A tryptophan sits in a loop near the beginning of our target, a C2 domain-containing protein from Gnathostomata. It marks one end of a site that runs along a β-strand, with a short helix nearby.

Here is the target: MSGNSCQQWVPTHVLVTVLRGRGLQGKSKQGTSDAYAIIQLGKEKYSTGVAEKTTEPEWGEECTFELQPDALESGRLVLTVMHRGLVVQDVFLGQAVIQLGEVFHQSRCLKNHPLGENVDAHFF

And here is our starting design, a 64-residue minibinder: SPRRLIRRIMSITIVIEPSEDGKHTVHVKNVRKTDVYEDDEGITEEEVGPGRHIVPFLTPEDLQ

Predicted structure:
């Protein structure tokens, strides 16, 4: 009987689709922005193209990051959205931090329990 | 020669949505798993139903 056949599926890469934003703040006189998004994982960084003149950017871009061995314990994707400036510097629109371990574990283990979604259903 | 597994890809989709309190959240959805083999692509998918991971999207107003 093999003693080490218990290896779990562990990602080597994360493929990120930066799909869209909705209701973003407009920075222009027309109430819109020229928005782009930056996804960063450690030293790796991806910037989308600019979605011009909109509060509803639809980037639909994909990027792939290689994961370090500890990515599920400490990997963080930082999403930053900027407005592209014409004559001045770009304007920060907002930021989010996505912890890869939380995303991964939520995708494997948490089925809905009738009373709570963050409770393992087969043992109380 | 046997096929060689070369990548295990977790795929996610990011959407920024307004919420009812006038703030924004980021939804991480469509989480999928893919095995990639040398020569031919082998695909293994596990879909997490409608569940999604949600984090705050912090604007300058939120950070003041």
């Amino acid at each position: 009987m093999s003693g080490n056949s218990c290896q779990q599926w562990v990602p080597t890469h994360v493929l990120v689709t930066v799909l869209r934003g909705r209701g973003l703040q407009g920075k222009s006189k027309q109430g819109t922005s020229d928005a782009y998004a930056i996804i960063q994982l450690g030293k790796e960084k991806y910037s989308t193209g600019v979605a011009e003149k909109t509060t509803e950017p639809e980037w639909g871009e994909e990027c792939t990051f290689e994961l370090q061995p500890d990515a599920l314990e400490s990997g963080r994707l930082v999403l930053t959205v900027m407005h592209r400036g014409l004559v001045v510097q770009d304007v920060f629109l907002g930021q989010a931090v996505i912890q890869l371990g939380e995303v991964f574990h939520q995708s494997r283990c948490l089925k809905n329990h009738p009373l709570g979604e963050n409770v393992d259903a087969h043992f109380f | 020669s046997p096929r060689r597994l070369i990548r295990r890809i977790m795929s996610i989709t990011i959407v920024i949505e307004p919420s009812e309190d006038g703030k924004h959240t980021v939804h991480v959805k469509n989480v999928r798993k893919t095995d990639v083999y040398e020569d031919d692509e082998g695909i293994t998918e596990e879909e997490v139903g409608p569940g999604r991971h949600i984090v705050p999207f912090l604007t300058p107003e939120d950070l003041q």

Every structure and outcome we discuss is a prediction, with no binding measurements behind it.

The binder's first strand pairs, backbone to backbone, with target residues T12 to R22. Each step mutates the best design so far, which we call the reference. Mutated residues always belong to the binder, and the partners they touch belong to the target.

## Step 1: Position 7

We begin on the first strand with R7->K, where arginine rests against the target's H13. The design comes out level in the prediction, so the reference stays. Lysine, also long and positive, keeps that contact.

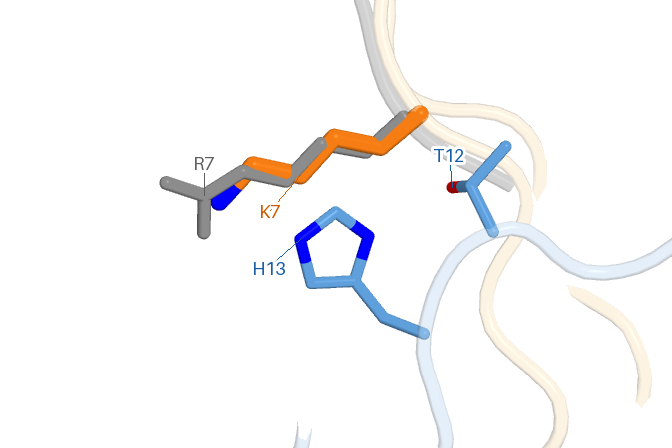
R7->K beside T12 and H13, with the old side chain gray, the new one orange and target residues blue. Here and below, any dashes link polar atoms that lie close in one sampled model; some don't hold up in repeat predictions, and the text doesn't count them.

## Step 2: Positions 7, 33 and 53

Next comes R7->K + K33->Y + H53->V. R7 touches H13, second-strand K33 touches W9, and third-strand H53 meets E102 and V103 while hydrogen-bonding to Q106.

This comes out ahead in the prediction and becomes the reference. Y33 lies against W9, F104, S107 and R108, bonding to R108's backbone, while V53 keeps only V103. The broad aromatic ring plausibly helps, but we cannot separate it from the valine's contribution.

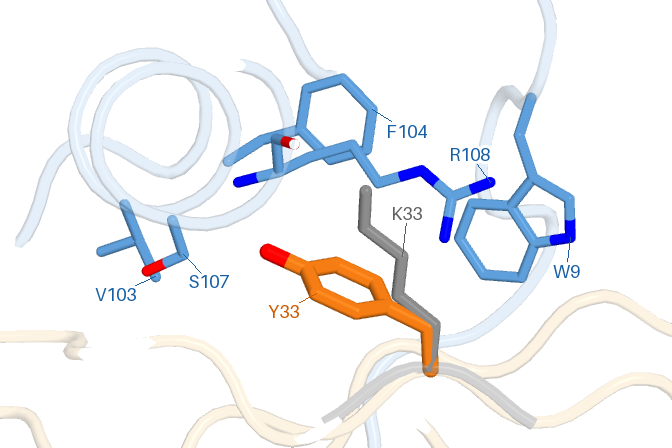
K33->Y among target residues W9, V103, F104, S107 and R108.

## Step 3: Positions 29 and 50

Now consider K29->L + P50->S. Second-strand K29 sits near the similarly charged R20; third-strand P50 has no lasting partner.

In the prediction the pair comes out ahead, and we keep both. L29 settles against I98 and V103, while S50 only grazes S107. Trading charge repulsion for hydrophobic contact is a likely reason, though neither mutation is tested alone.

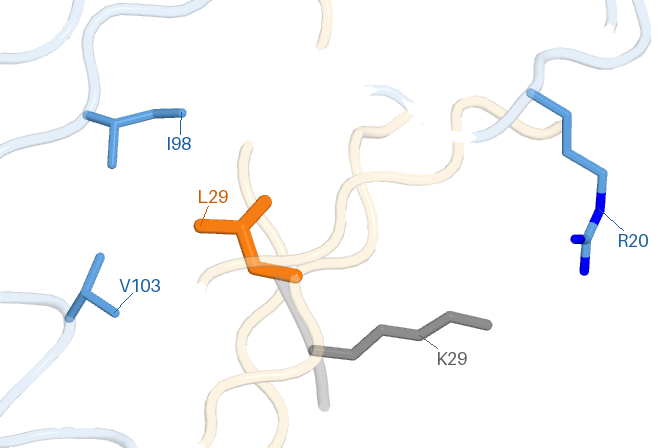
K29->L with target residues R20, I98 and V103.

## Step 4: Positions 7 and 33

K7->A + Y33->M replaces the lysine on H13 and the tyrosine that touches W9 and F104 and now hydrogen-bonds to S107.

The variant comes out behind in the prediction. Methionine keeps those neighbours without the hydrogen bond, and alanine hardly reaches T12 or H13. Either loss could matter.

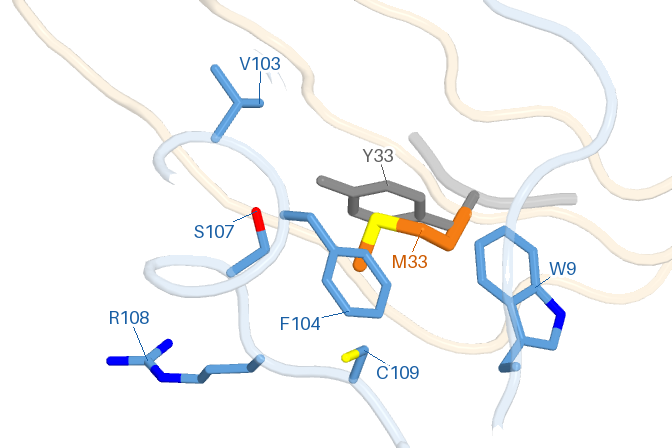
Y33->M beside target residues W9, F104, S107 and R108.

## Step 5: Position 27

H27->A removes a second-strand ring lying against L79 and A96.

The prediction puts it ahead, giving us a new reference. Alanine merely brushes A96, but the binder's I14 gains contact with V16, and its I16 with L79, although some other contacts lapse. Perhaps a small residue lets the first strand settle closer.

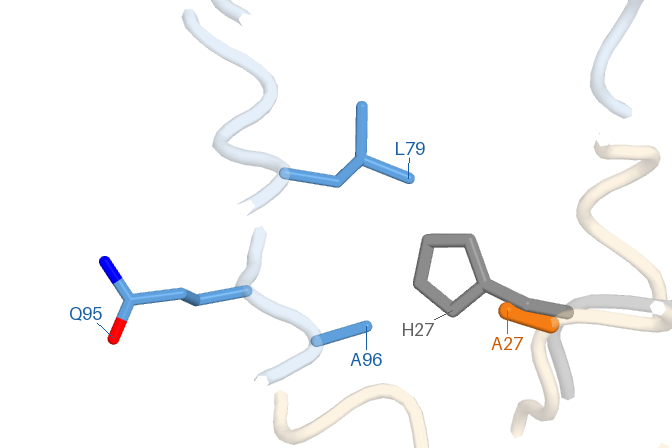
H27->A near target residues L79, Q95 and A96.

## Step 6: Position 17

E17->D shortens a first-strand acid that leans on R22 and forms a salt bridge with it. The predicted result is a tie, and glutamate stays. Aspartate preserves the bridge, suggesting that the extra length adds little.

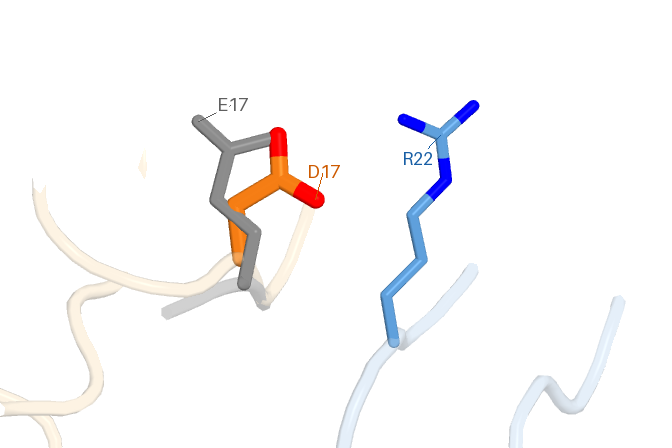
E17->D opposite the target's R22.

## Step 7: Positions 14, 47 and 60

Take I14->L + E47->L + P60->Y. First-strand I14 touches V16 and L79, third-strand E47 skims K111, and loop residue P60 meets F92 and L93.

Together they come out level in the prediction, and none is kept. L14 adds V18, L47 finds no stable partner, and Y60 retains only F92. Gains and losses may cancel.

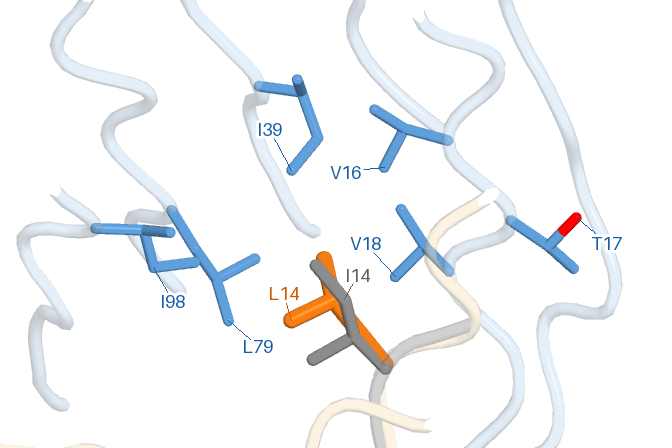
I14->L among target residues V16, V18, L79 and I98.

## Step 8: Position 16

I16->Q changes a first-strand residue that touches L79 and makes backbone bonds to R20 and R22.

The prediction shows no real change, so isoleucine remains. Glutamine keeps the pairing, turns toward G21 and L24, and adds a bond to R22's backbone, possibly offsetting lost contact with L79.

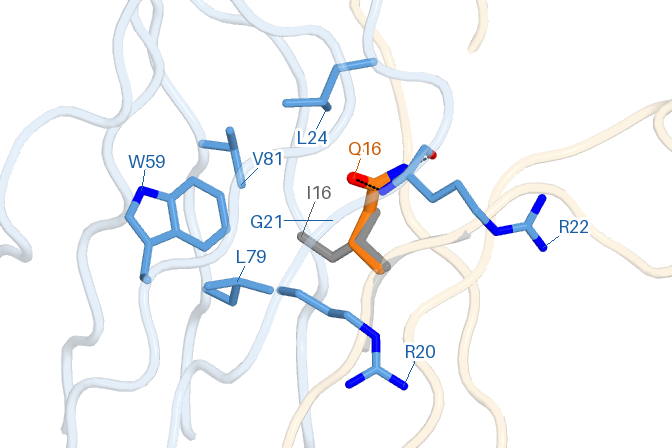
I16->Q with target residues G21, R22, L24 and L79.

## Step 9: Position 31

V31->H enlarges a second-strand residue just within reach of V103 and S107.

It finishes even in the prediction and is set aside. Histidine contacts both more fully, but the binder's E17 loses its salt bridge and its L29 leaves V103, which may balance the gain.

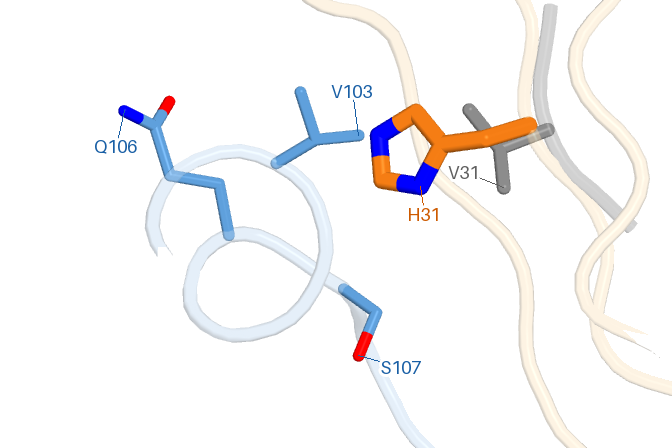
V31->H facing target residues V103, Q106 and S107.

## Step 10: Position 58

L58->M alters a loop residue whose backbone bonds to that of Q95. Neither version leads in the prediction, and leucine stays. The bond persists, as we might expect when no side chain is involved.

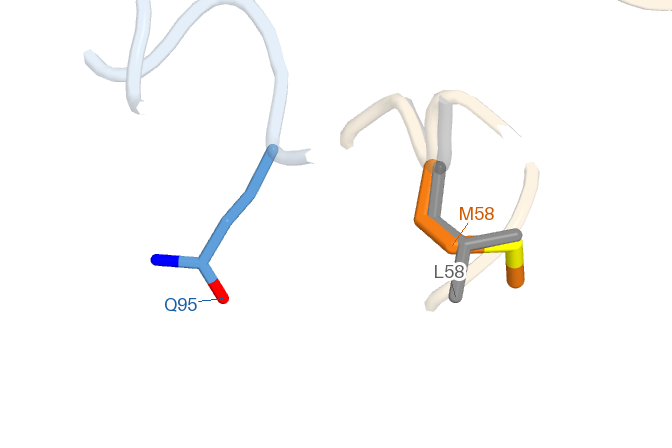
L58->M alongside the target's Q95.

## Step 11: Positions 16 and 53

In I16->K + V53->I, the outgoing isoleucine touches L79, and the valine touches V103 and Q106.

This pair comes out behind in the prediction. K16 trades L79 for L24, I53 shifts to Q106 and S107, and the binder's L29 loses V103. Glutamine also left L79 without penalty, so we might instead suspect positive charge near R20 and R22, or added bulk at 53.

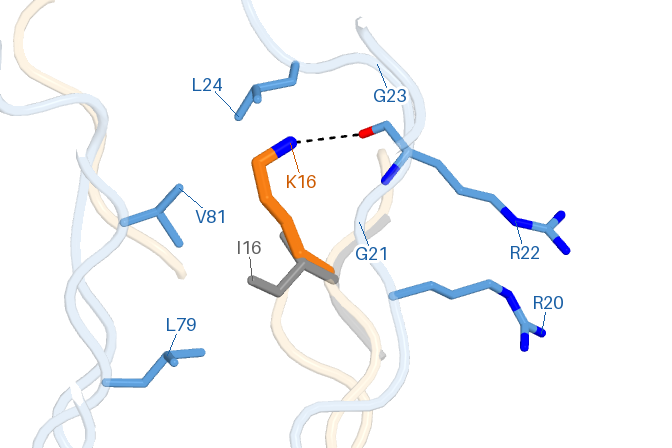
I16->K amid target residues R20, R22, L24 and L79.

## Step 12: Positions 8 and 33

R8->W + Y33->D changes two partners of W9. First-strand R8 also lies along V10 and P11 and pairs with T12 and H13; Y33 also reaches F104, S107 and R108.

The prediction places this design behind. W8 adds F104 and R108 but loses the H13 pairing, while D33 gives up W9 and F104. The new ring apparently cannot compensate.

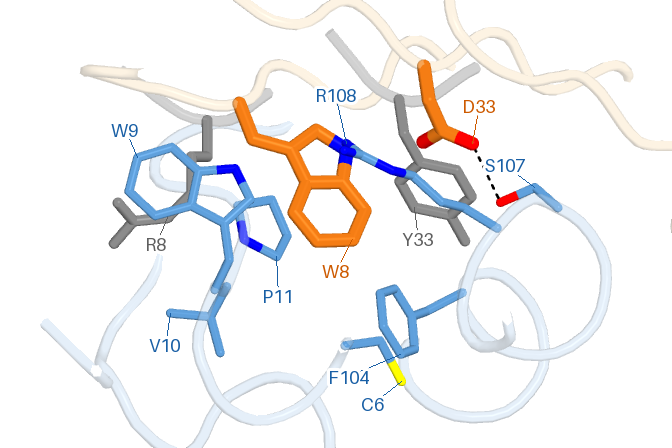
R8->W + Y33->D around target residues W9, P11, F104 and R108.

## Step 13: Positions 12 and 33

What about I12->F + Y33->R? First-strand I12 makes backbone bonds to L15 and T17, and Y33 bridges W9 and the target's helix.

They come out level in the prediction, leaving the reference unchanged. F12 reaches V14, L77, L100 and V103. R33 covers W9, F104 and R108 and bonds to the helix backbone, so it may stand in for tyrosine, unless phenylalanine masks a loss.

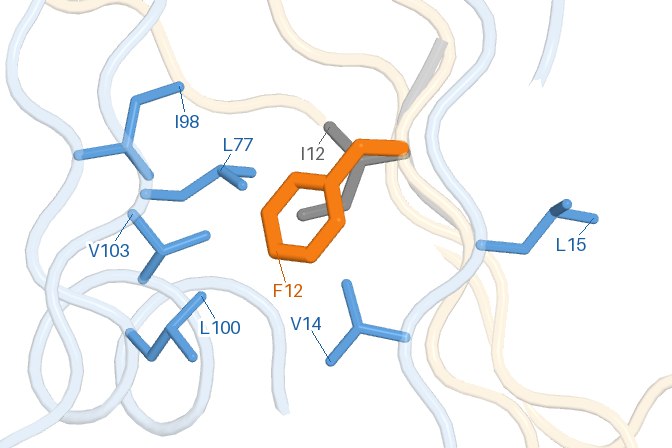
I12->F with target residues V14, L77, L100 and V103.

## Step 14: Positions 8, 10 and 17

R8->Y + M10->E + E17->L spans the first strand. R8 lies along W9 to P11, M10 nestles against P11, V103 and F104, and E17 pairs with R22's charge.

The design comes out far behind in the prediction, and the binder shifts position. Backbone bonds to T12 and H13 vanish, E10 loses methionine's packing, and L17 cannot form the salt bridge. A charge in hydrophobic surroundings is a plausible cause, though all three mutations may contribute.

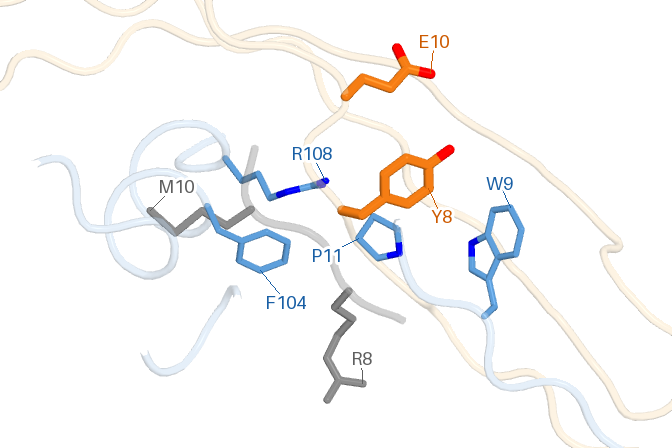
R8->Y + M10->E near target residues W9, P11, F104 and R108, with the old binder overlaid on the new pose.

## Step 15: Positions 8 and 15

With R8->K + V15->T, we replace the arginine along W9 to P11 and a first-strand valine on L19 and R20.

The prediction is a draw, and we keep neither. Lysine reproduces arginine's contacts, while threonine retains only R20. Similar side-chain shapes probably explain the tolerance.

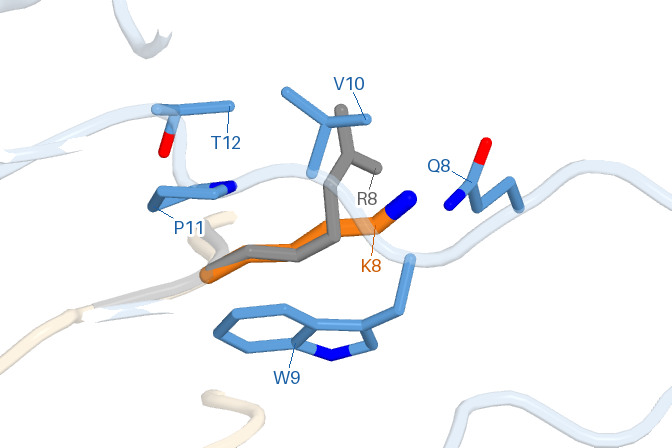
R8->K along target residues Q8 to T12.

## Step 16: Positions 14, 17 and 27

Now try I14->A + E17->S + A27->R. I14 contacts V16 and L79, E17 bridges to R22, and A27 brushes A96.

In the prediction, the trio comes out behind. A14 keeps only its backbone bonds, and S17 loses the bridge. R27 covers L79, A96 and I98 while the binder's I16 loses L79, possibly restoring the crowding that alanine seemed to relieve.

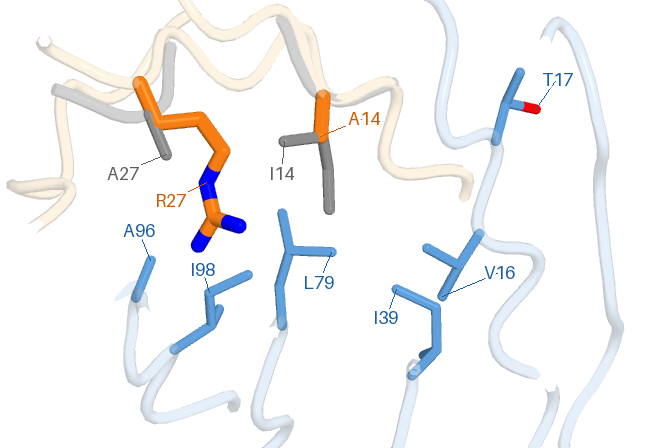
I14->A + A27->R among target residues V16, L79, A96 and I98.

## What this target wants

Our best design comes from step 5 and carries R7->K + H27->A + K29->L + K33->Y + P50->S + H53->V. It comes out far ahead of the start in the prediction, with a confidently modelled interface.

Its sequence is: SPRRLIKRIMSITIVIEPSEDGKHTVAVLNVRYTDVYEDDEGITEEEVGSGRVIVPFLTPEDLQ

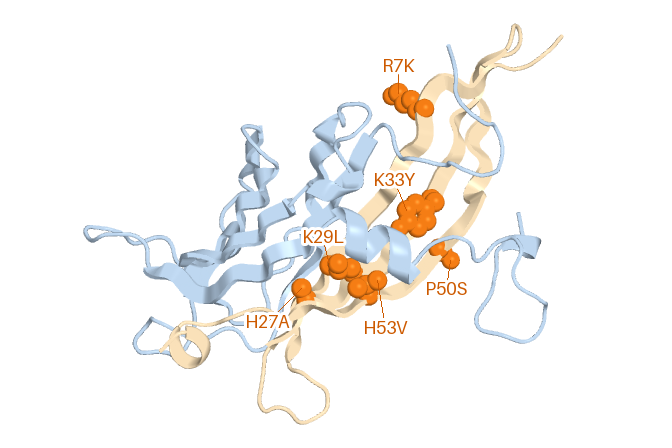
The final complex, with the target pale blue, the binder pale orange and side chains changed from the start as orange spheres.

The predictions favor a binder strand, positions 8 to 16, paired along the target's T12 to R22. They favor hydrophobic side chains at binder positions 10, 14 and 29, a small one at 27, and one at 33, such as tyrosine, that both covers the target's W9 and F104 and hydrogen-bonds nearby. Either arginine or lysine suits 7 and 8, and either acid suits 17.

Designs trail when they carry an acid at 10 or 33, an aromatic ring at 8, alanine at 14 or lysine at 16. Those warnings all come from combined mutations; the only predicted gain traced to a single mutation is making room at 27.